Mutational analysis of a nanobody designed against PuuR

The target is the HTH-type transcriptional regulator PuuR from the Terrabacteria group, possibly represented here by a single domain.

Target sequence: MRVEEYIPLRITELCEKRGYTKYRLSQLTDMSQTALANIINQKSVPTVVTLERICKAFGITLAQFFTEDGGRLNLTEEQNETLEIWDGLETKEREIFLSFIRSLKK

Starting nanobody (VHH), numbered sequentially along the chain: QVQLVETGGGLVQAGGSLRLSCATSGFTSRPLLSGWYRQAPGKERELVASIDIRGRTKYADSVKGRFTISRDNAKNTISLEMNSLKPDDTAVYYCNIHTSNPFSGGNWGQGTQVTVSS

Here is the predicted structure of the unmutated complex.
Amino acid sequence: MRVEEYIPLRITELCEKRGYTKYRLSQLTDMSQTALANIINQKSVPTVVTLERICKAFGITLAQFFTEDGGRLNLTEEQNETLEIWDGLETKEREIFLSFIRSLKK
Amino acid sequence: QVQLVETGGGLVQAGGSLRLSCATSGFTSRPLLSGWYRQAPGKERELVASIDIRGRTKYADSVKGRFTISRDNAKNTISLEMNSLKPDDTAVYYCNIHTSNPFSGGNWGQGTQVTVSS
């Protein structure tokens, strides 16, 4: 679906999950209820800065706004383990890891 | 694992009715937008009807007044009631669900054939 359609639907979903009214969201974002209604009714598309402010009111990042809970990276369990190992490696260890993996591709 | 299974297709005479059902499973979040699409041979897939998280519906002009989309969140099903069917309604019908990932293009079923004879 197009992003301008997604944004109001995602905001509606987040409001339902949090139990927020439009009024409560206007207080948390310091936005007028009219400005929020225009976004929710697809009459305006928020700027990225405005959207980030809305996300902050929900306690999520801008990336989380565009990603399902559990975030789509389509990683297998083994791939997730590889990333966790990578994150714990020092720079020199990462260089060795990459060199080894590259040698296997051929 | 996300699954969508369409049922209720078949052969029907013009003026007849069919009810399509889409059983959904494996979703971790509530659908933001659910819909029925159709594709006739040699044509592009087109939107037939949609229902969003707020319960708002949209219909293609060619089906307005004849088709009704509905959703049962408790049963995880999306239905399309099709009345006053016309030969031009002949197509493969697909259900589609969008969740909170706009980049996936949605989740599609394998489709069910609807054939309307004159």

All structures and effects on binding are computed, not measured, and these predictions may be mistaken.

The first step applies L33V+S100K to CDR1 and CDR3 of the nanobody and is predicted to be neutral. It shortens a hydrophobic side chain and adds a positive charge. Neither the starting design nor the variant can be placed reliably on the target, so contacts offer no explanation. The starting design remains the current lead.

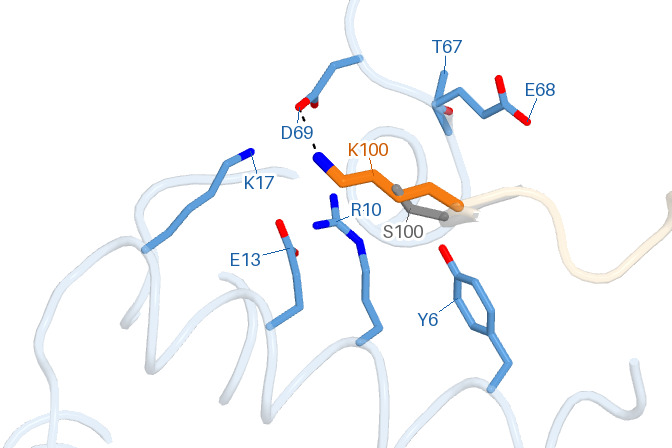
S100K near target Y6, R10, E13 and E68, with the old side chain in gray, the new one in orange and target residues in blue. Only one of the repeated predictions is pictured each time, with dashes for its possible hydrogen bonds; the description keeps to bonds found in a majority of the models.

K58Y+P102L, in CDR2 and CDR3, gives a predicted loss. The binding mode is still uncertain, and the cost cannot be assigned to either the loss of the lysine or the replacement of the proline.

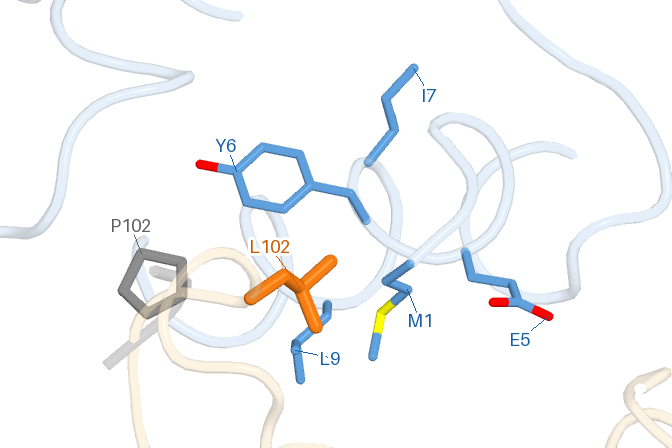
P102L near target M1, E5, Y6 and L9, with the old binder laid onto the new pose.

In CDR1, R30H leaves predicted binding about the same. A long, charged side chain becomes a shorter, mostly uncharged ring, but there is no dependable pose in which to interpret the exchange, and it is not kept.

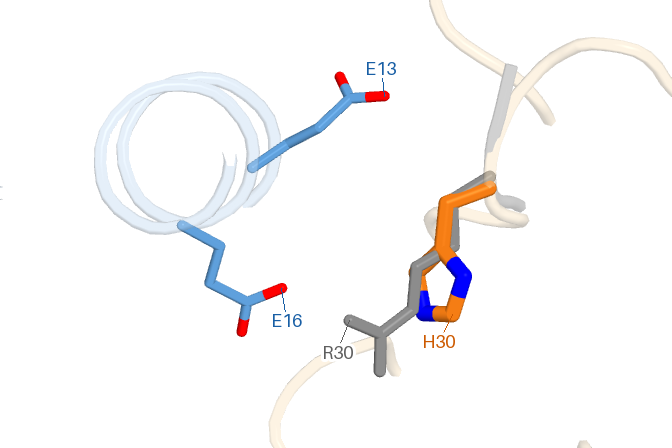
R30H beside target E13 and E16.

The next step, R54M in CDR2, brings a predicted gain. The nanobody now adopts a defined pose, with its M54 resting against P8, L9, T12 and I40 on the target's helices. This patch is largely nonpolar, so a flexible, uncharged methionine probably suits it better than arginine, whose charge is costly to bury. The variant becomes the current lead.

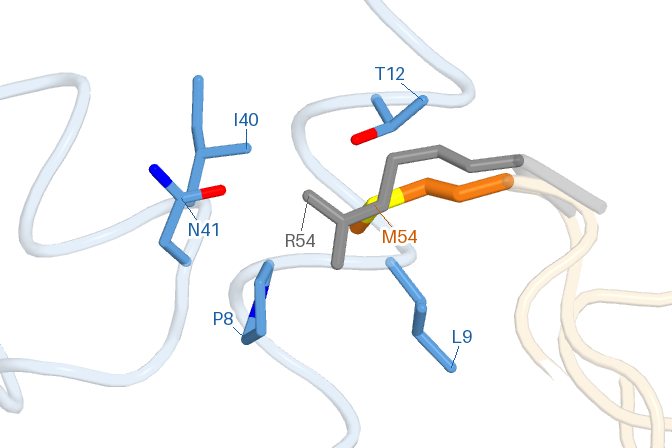
R54M among target P8, L9, T12 and I40.

L32F, in CDR1, is predicted to be strongly deleterious. In the current lead, the leucine lies against target Y6, L9 and E13, whereas the phenylalanine variant has no reliable placement. The larger, rigid ring may not fit the space available along this helix.

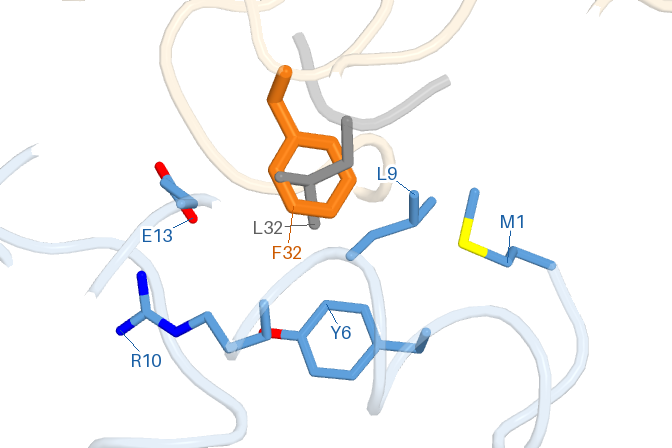
L32F with target Y6, L9, R10 and E13.

A large predicted loss follows from I53V in CDR2. The isoleucine touches target L9, T12 and E13, and with valine the pose becomes uncertain. Valine keeps the branching and hydrophobic character but is one carbon shorter, which suggests that the full reach of isoleucine matters here.

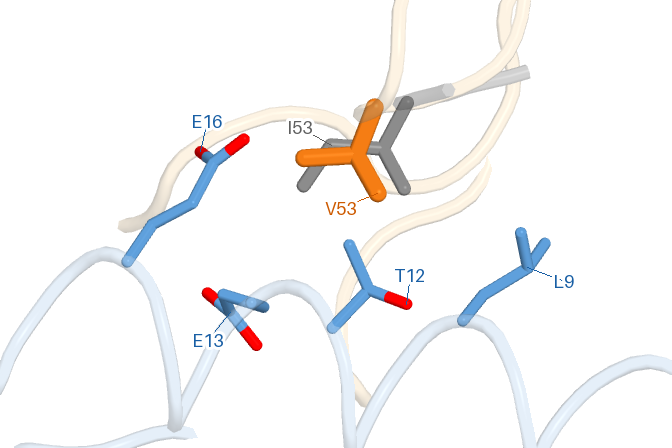
I53V facing target L9, T12, E13 and E16.

Together, T28K+H98W, in CDR1 and CDR3, are predicted to be neutral. Binder T28 only grazes target E68, and the lysine finds no lasting partner. At binder position 98, tryptophan lies against target M1 as histidine does, so the larger ring appears to add little. A salt bridge between binder K58 and target E5 also disappears. Neither mutation is carried forward.

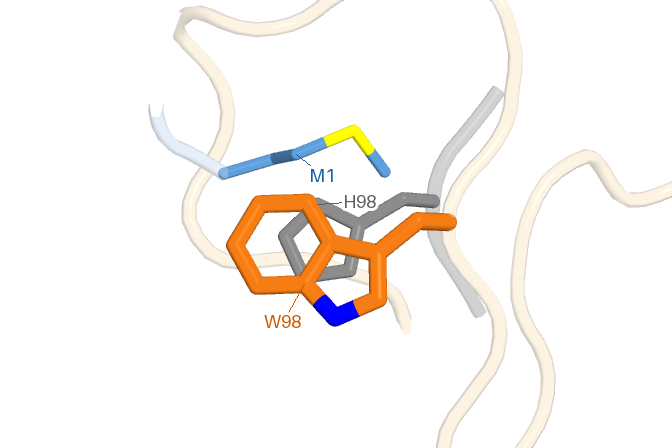
H98W next to target M1.

M54L, in CDR2, is predicted to be deleterious. Methionine spans target P8, L9, T12 and I40, but with leucine the nanobody no longer settles into a clear orientation. Hydrophobicity alone thus seems insufficient, and the unbranched shape of methionine may also count.

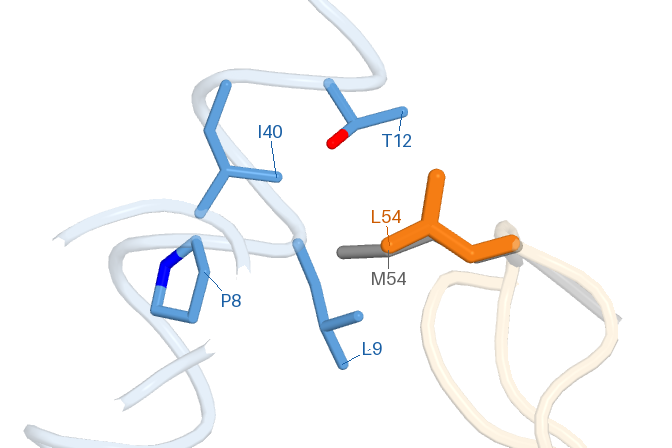
M54L with target P8, L9, T12 and I40.

The step combining D52N+S100P, in CDR2 and CDR3, is predicted to be beneficial. Binder residue 52 touches target L9 before and after, and asparagine removes a charge beside that nonpolar side chain. At binder position 100, proline gives up the serine residue's hydrogen bonds to target Y6, R10 and E13, while retaining contact with target R10 and E68 and the backbone hydrogen bond with E68. Elsewhere, binder S29 and R56 gain hydrogen bonds to target K17 and N41, respectively, and binder K58 loses its salt bridge with target E5. Charge removal or a stiffer CDR3 could explain the result, but this step does not separate them. Both mutations enter the current lead alongside R54M.

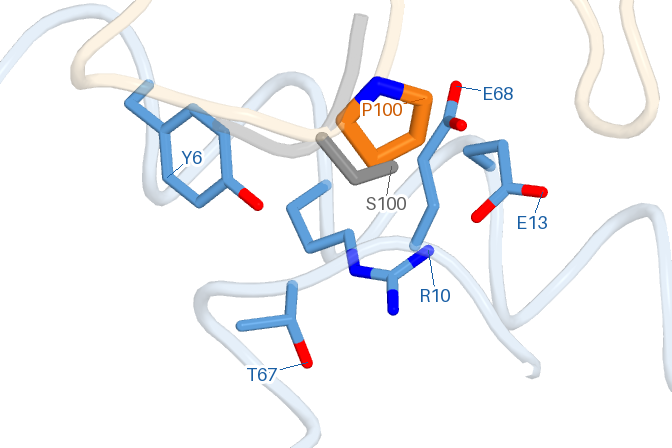
S100P near target Y6, R10, E13 and E68.

R56L, in CDR2, produces no appreciable predicted change. The arginine's hydrogen bond to target N41 is lost, and leucine makes no persistent contact in its place. That bond therefore seems to contribute little, and the current lead is unchanged.

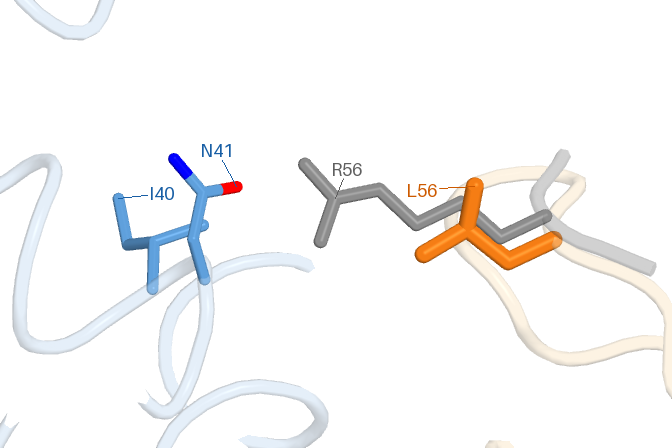
R56L near target I40 and N41.

In CDR3, T99R is predicted to be neutral. Threonine touches target E68 and hydrogen-bonds to it, while arginine keeps the contact and forms a salt bridge instead. One polar interaction apparently substitutes for another without net benefit, so threonine stays.

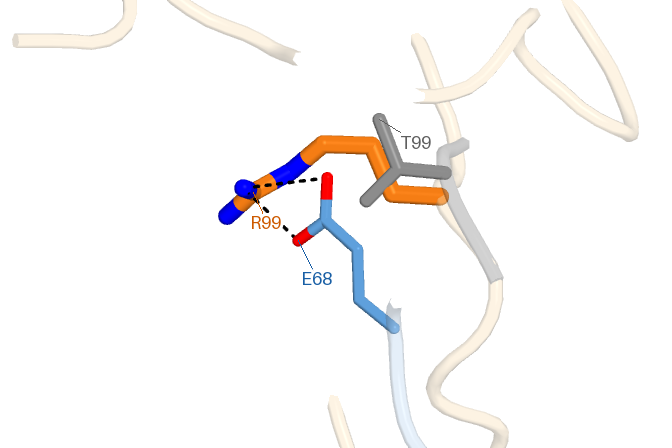
T99R beside target E68.

At the same position, T99K results in a predicted loss. Lysine also replaces the hydrogen bond to target E68 with a salt bridge. In addition, binder S29 switches its hydrogen bond from target K17 to E13, and binder K58 regains its salt bridge with target E5. These contacts do not clearly explain why lysine fares worse than arginine, but neither charge pair improves on threonine.

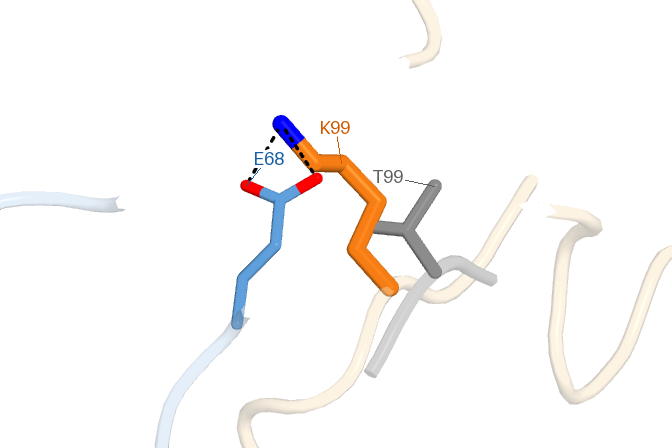
T99K beside target E68.

I53K, in CDR2, causes a large predicted loss. In the current lead, isoleucine lies across target L9, T12, E13 and E16, and the lysine variant cannot be positioned with confidence. Although the glutamates might seem to invite a positive charge, the site probably depends on close nonpolar packing, including against the carbon portions of their side chains.

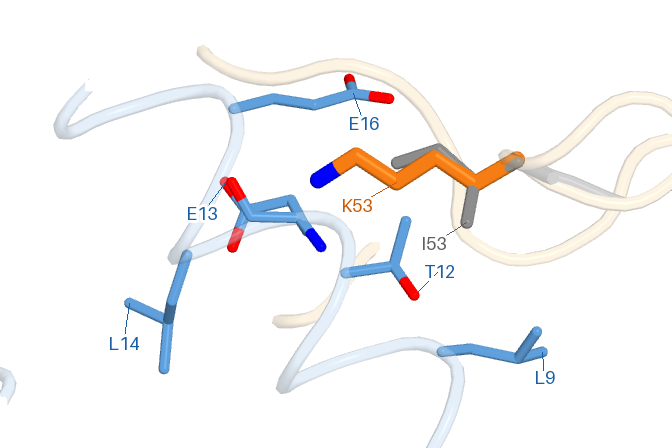
I53K near target L9, T12, E13 and E16, with the variant laid onto the earlier design's pose.

M54L, now made in the lead that carries D52N+S100P, again gives a predicted loss. This time a pose is retained, and leucine touches target L9 and T12 but loses methionine's contacts with target P8 and I40. This supports the inference that the shorter, branched side chain cannot cover the whole patch.

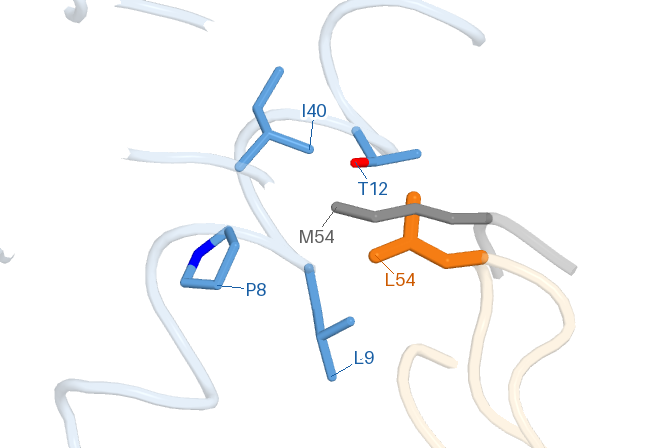
M54L shown with target P8, L9, T12 and I40.

The CDR2 mutation I53H is predicted to be strongly deleterious. Isoleucine's packing against target L9, T12, E13 and E16 gives way to an unresolved binding mode. A flat, polar ring is presumably a poor match for this surface, consistent with the need for both shape and hydrophobicity suggested by valine and lysine.

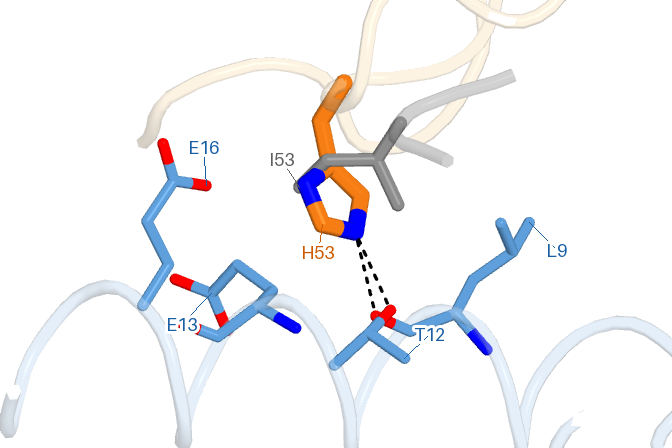
I53H facing target L9, T12, E13 and E16.

With P102H in CDR3, there is a large predicted gain. Proline touches target Y6 and F66. Histidine keeps these contacts and extends to target R2 and V3, while its backbone forms a hydrogen bond with that of F66. The neighboring binder F103 also comes to rest against target F66. Unlike proline, histidine has a backbone NH and allows a wider range of conformations, which may help the loop fit the target while the ring covers more surface. P102H joins the current lead.

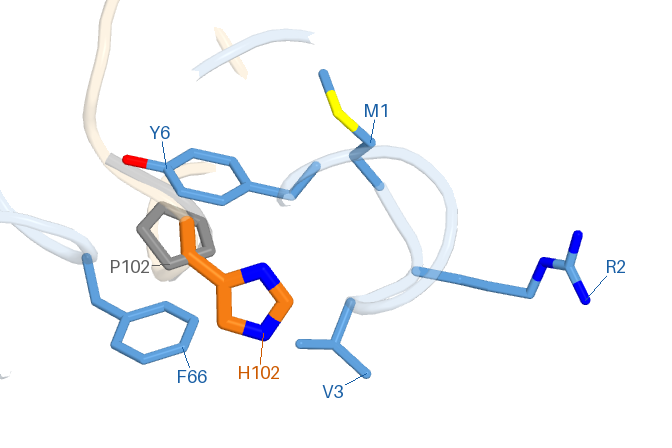
P102H among target R2, V3, Y6 and F66, with the old binder laid onto the new pose.

M54W, in CDR2, leads to a large predicted loss. Where methionine fits against target P8, L9, T12 and I40, tryptophan leaves the complex without a trustworthy pose. Its rigid double ring is probably too bulky for the patch.

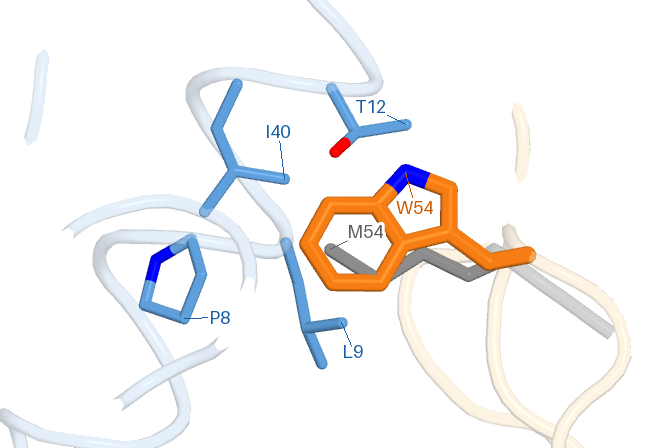
M54W near target P8, L9, T12 and I40, with the variant laid onto the earlier design's pose.

P100A, in CDR3, is predicted to be neutral. Alanine preserves proline's contact with target R10 and its backbone hydrogen bond with target E68, although binder S29 loses its hydrogen bond to target K17. The proline ring thus appears dispensable in this background, but alanine offers no advantage and is not adopted.

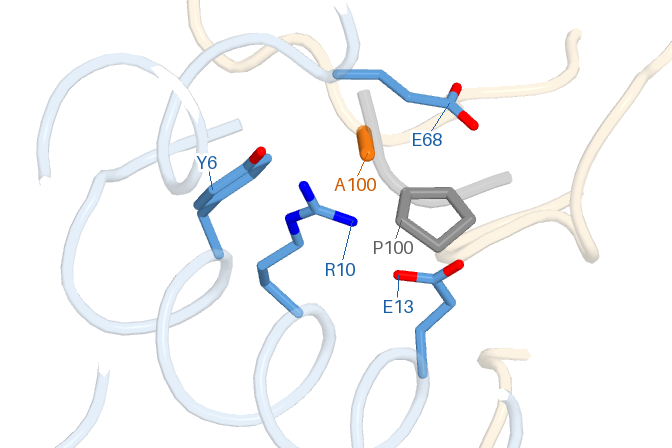
P100A near target Y6, R10, E13 and E68.

The best design overall carries D52N+R54M+S100P+P102H. It shows a large predicted gain over the starting nanobody, and its interface is modelled with moderate confidence.

Final sequence: QVQLVETGGGLVQAGGSLRLSCATSGFTSRPLLSGWYRQAPGKERELVASINIMGRTKYADSVKGRFTISRDNAKNTISLEMNSLKPDDTAVYYCNIHTPNHFSGGNWGQGTQVTVSS

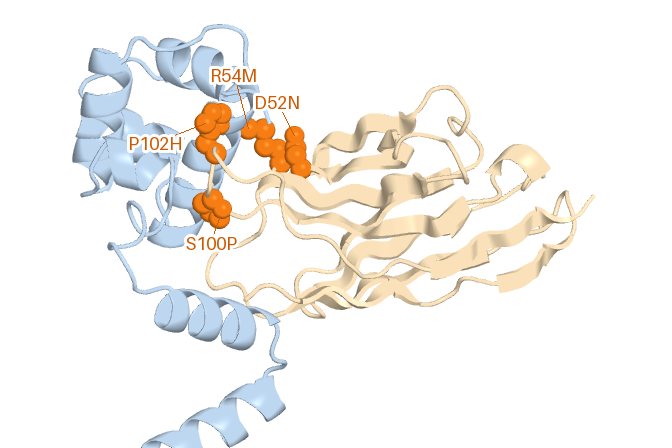
The whole final complex, with the target in pale blue, the binder in pale orange and the side chains that differ from the start as orange spheres.

Taken together, the predictions favor a binder that covers the helical surface around target L9 and T12 with closely fitted nonpolar side chains. Among the residues tried, these are leucine at binder position 32, isoleucine at 53 and methionine at 54, the last reaching target P8 and I40. In CDR3, they favor histidine at 102, which contacts target R2, V3, Y6 and F66, with binder F103 alongside. Backbone hydrogen bonds tie binder positions 100 and 102 to target E68 and F66, and either proline or alanine serves at 100. An uncharged asparagine suits binder position 52, although its own contribution is not isolated.

Around this core, the model places binder L33 and H98 against target M1, gives binder S29 hydrogen bonds to target K17 and E68, and pairs binder R30 with target E16. Polar contacts at the edge seem to offer little leverage, since the hydrogen bond from binder R56 is expendable and a salt bridge from binder position 99 brings no predicted gain. The predictions argue against lysine at 99 and leucine at 54 and, most strongly, against bulky aromatic rings at 32 or 54 and a shorter, charged or polar side chain at 53.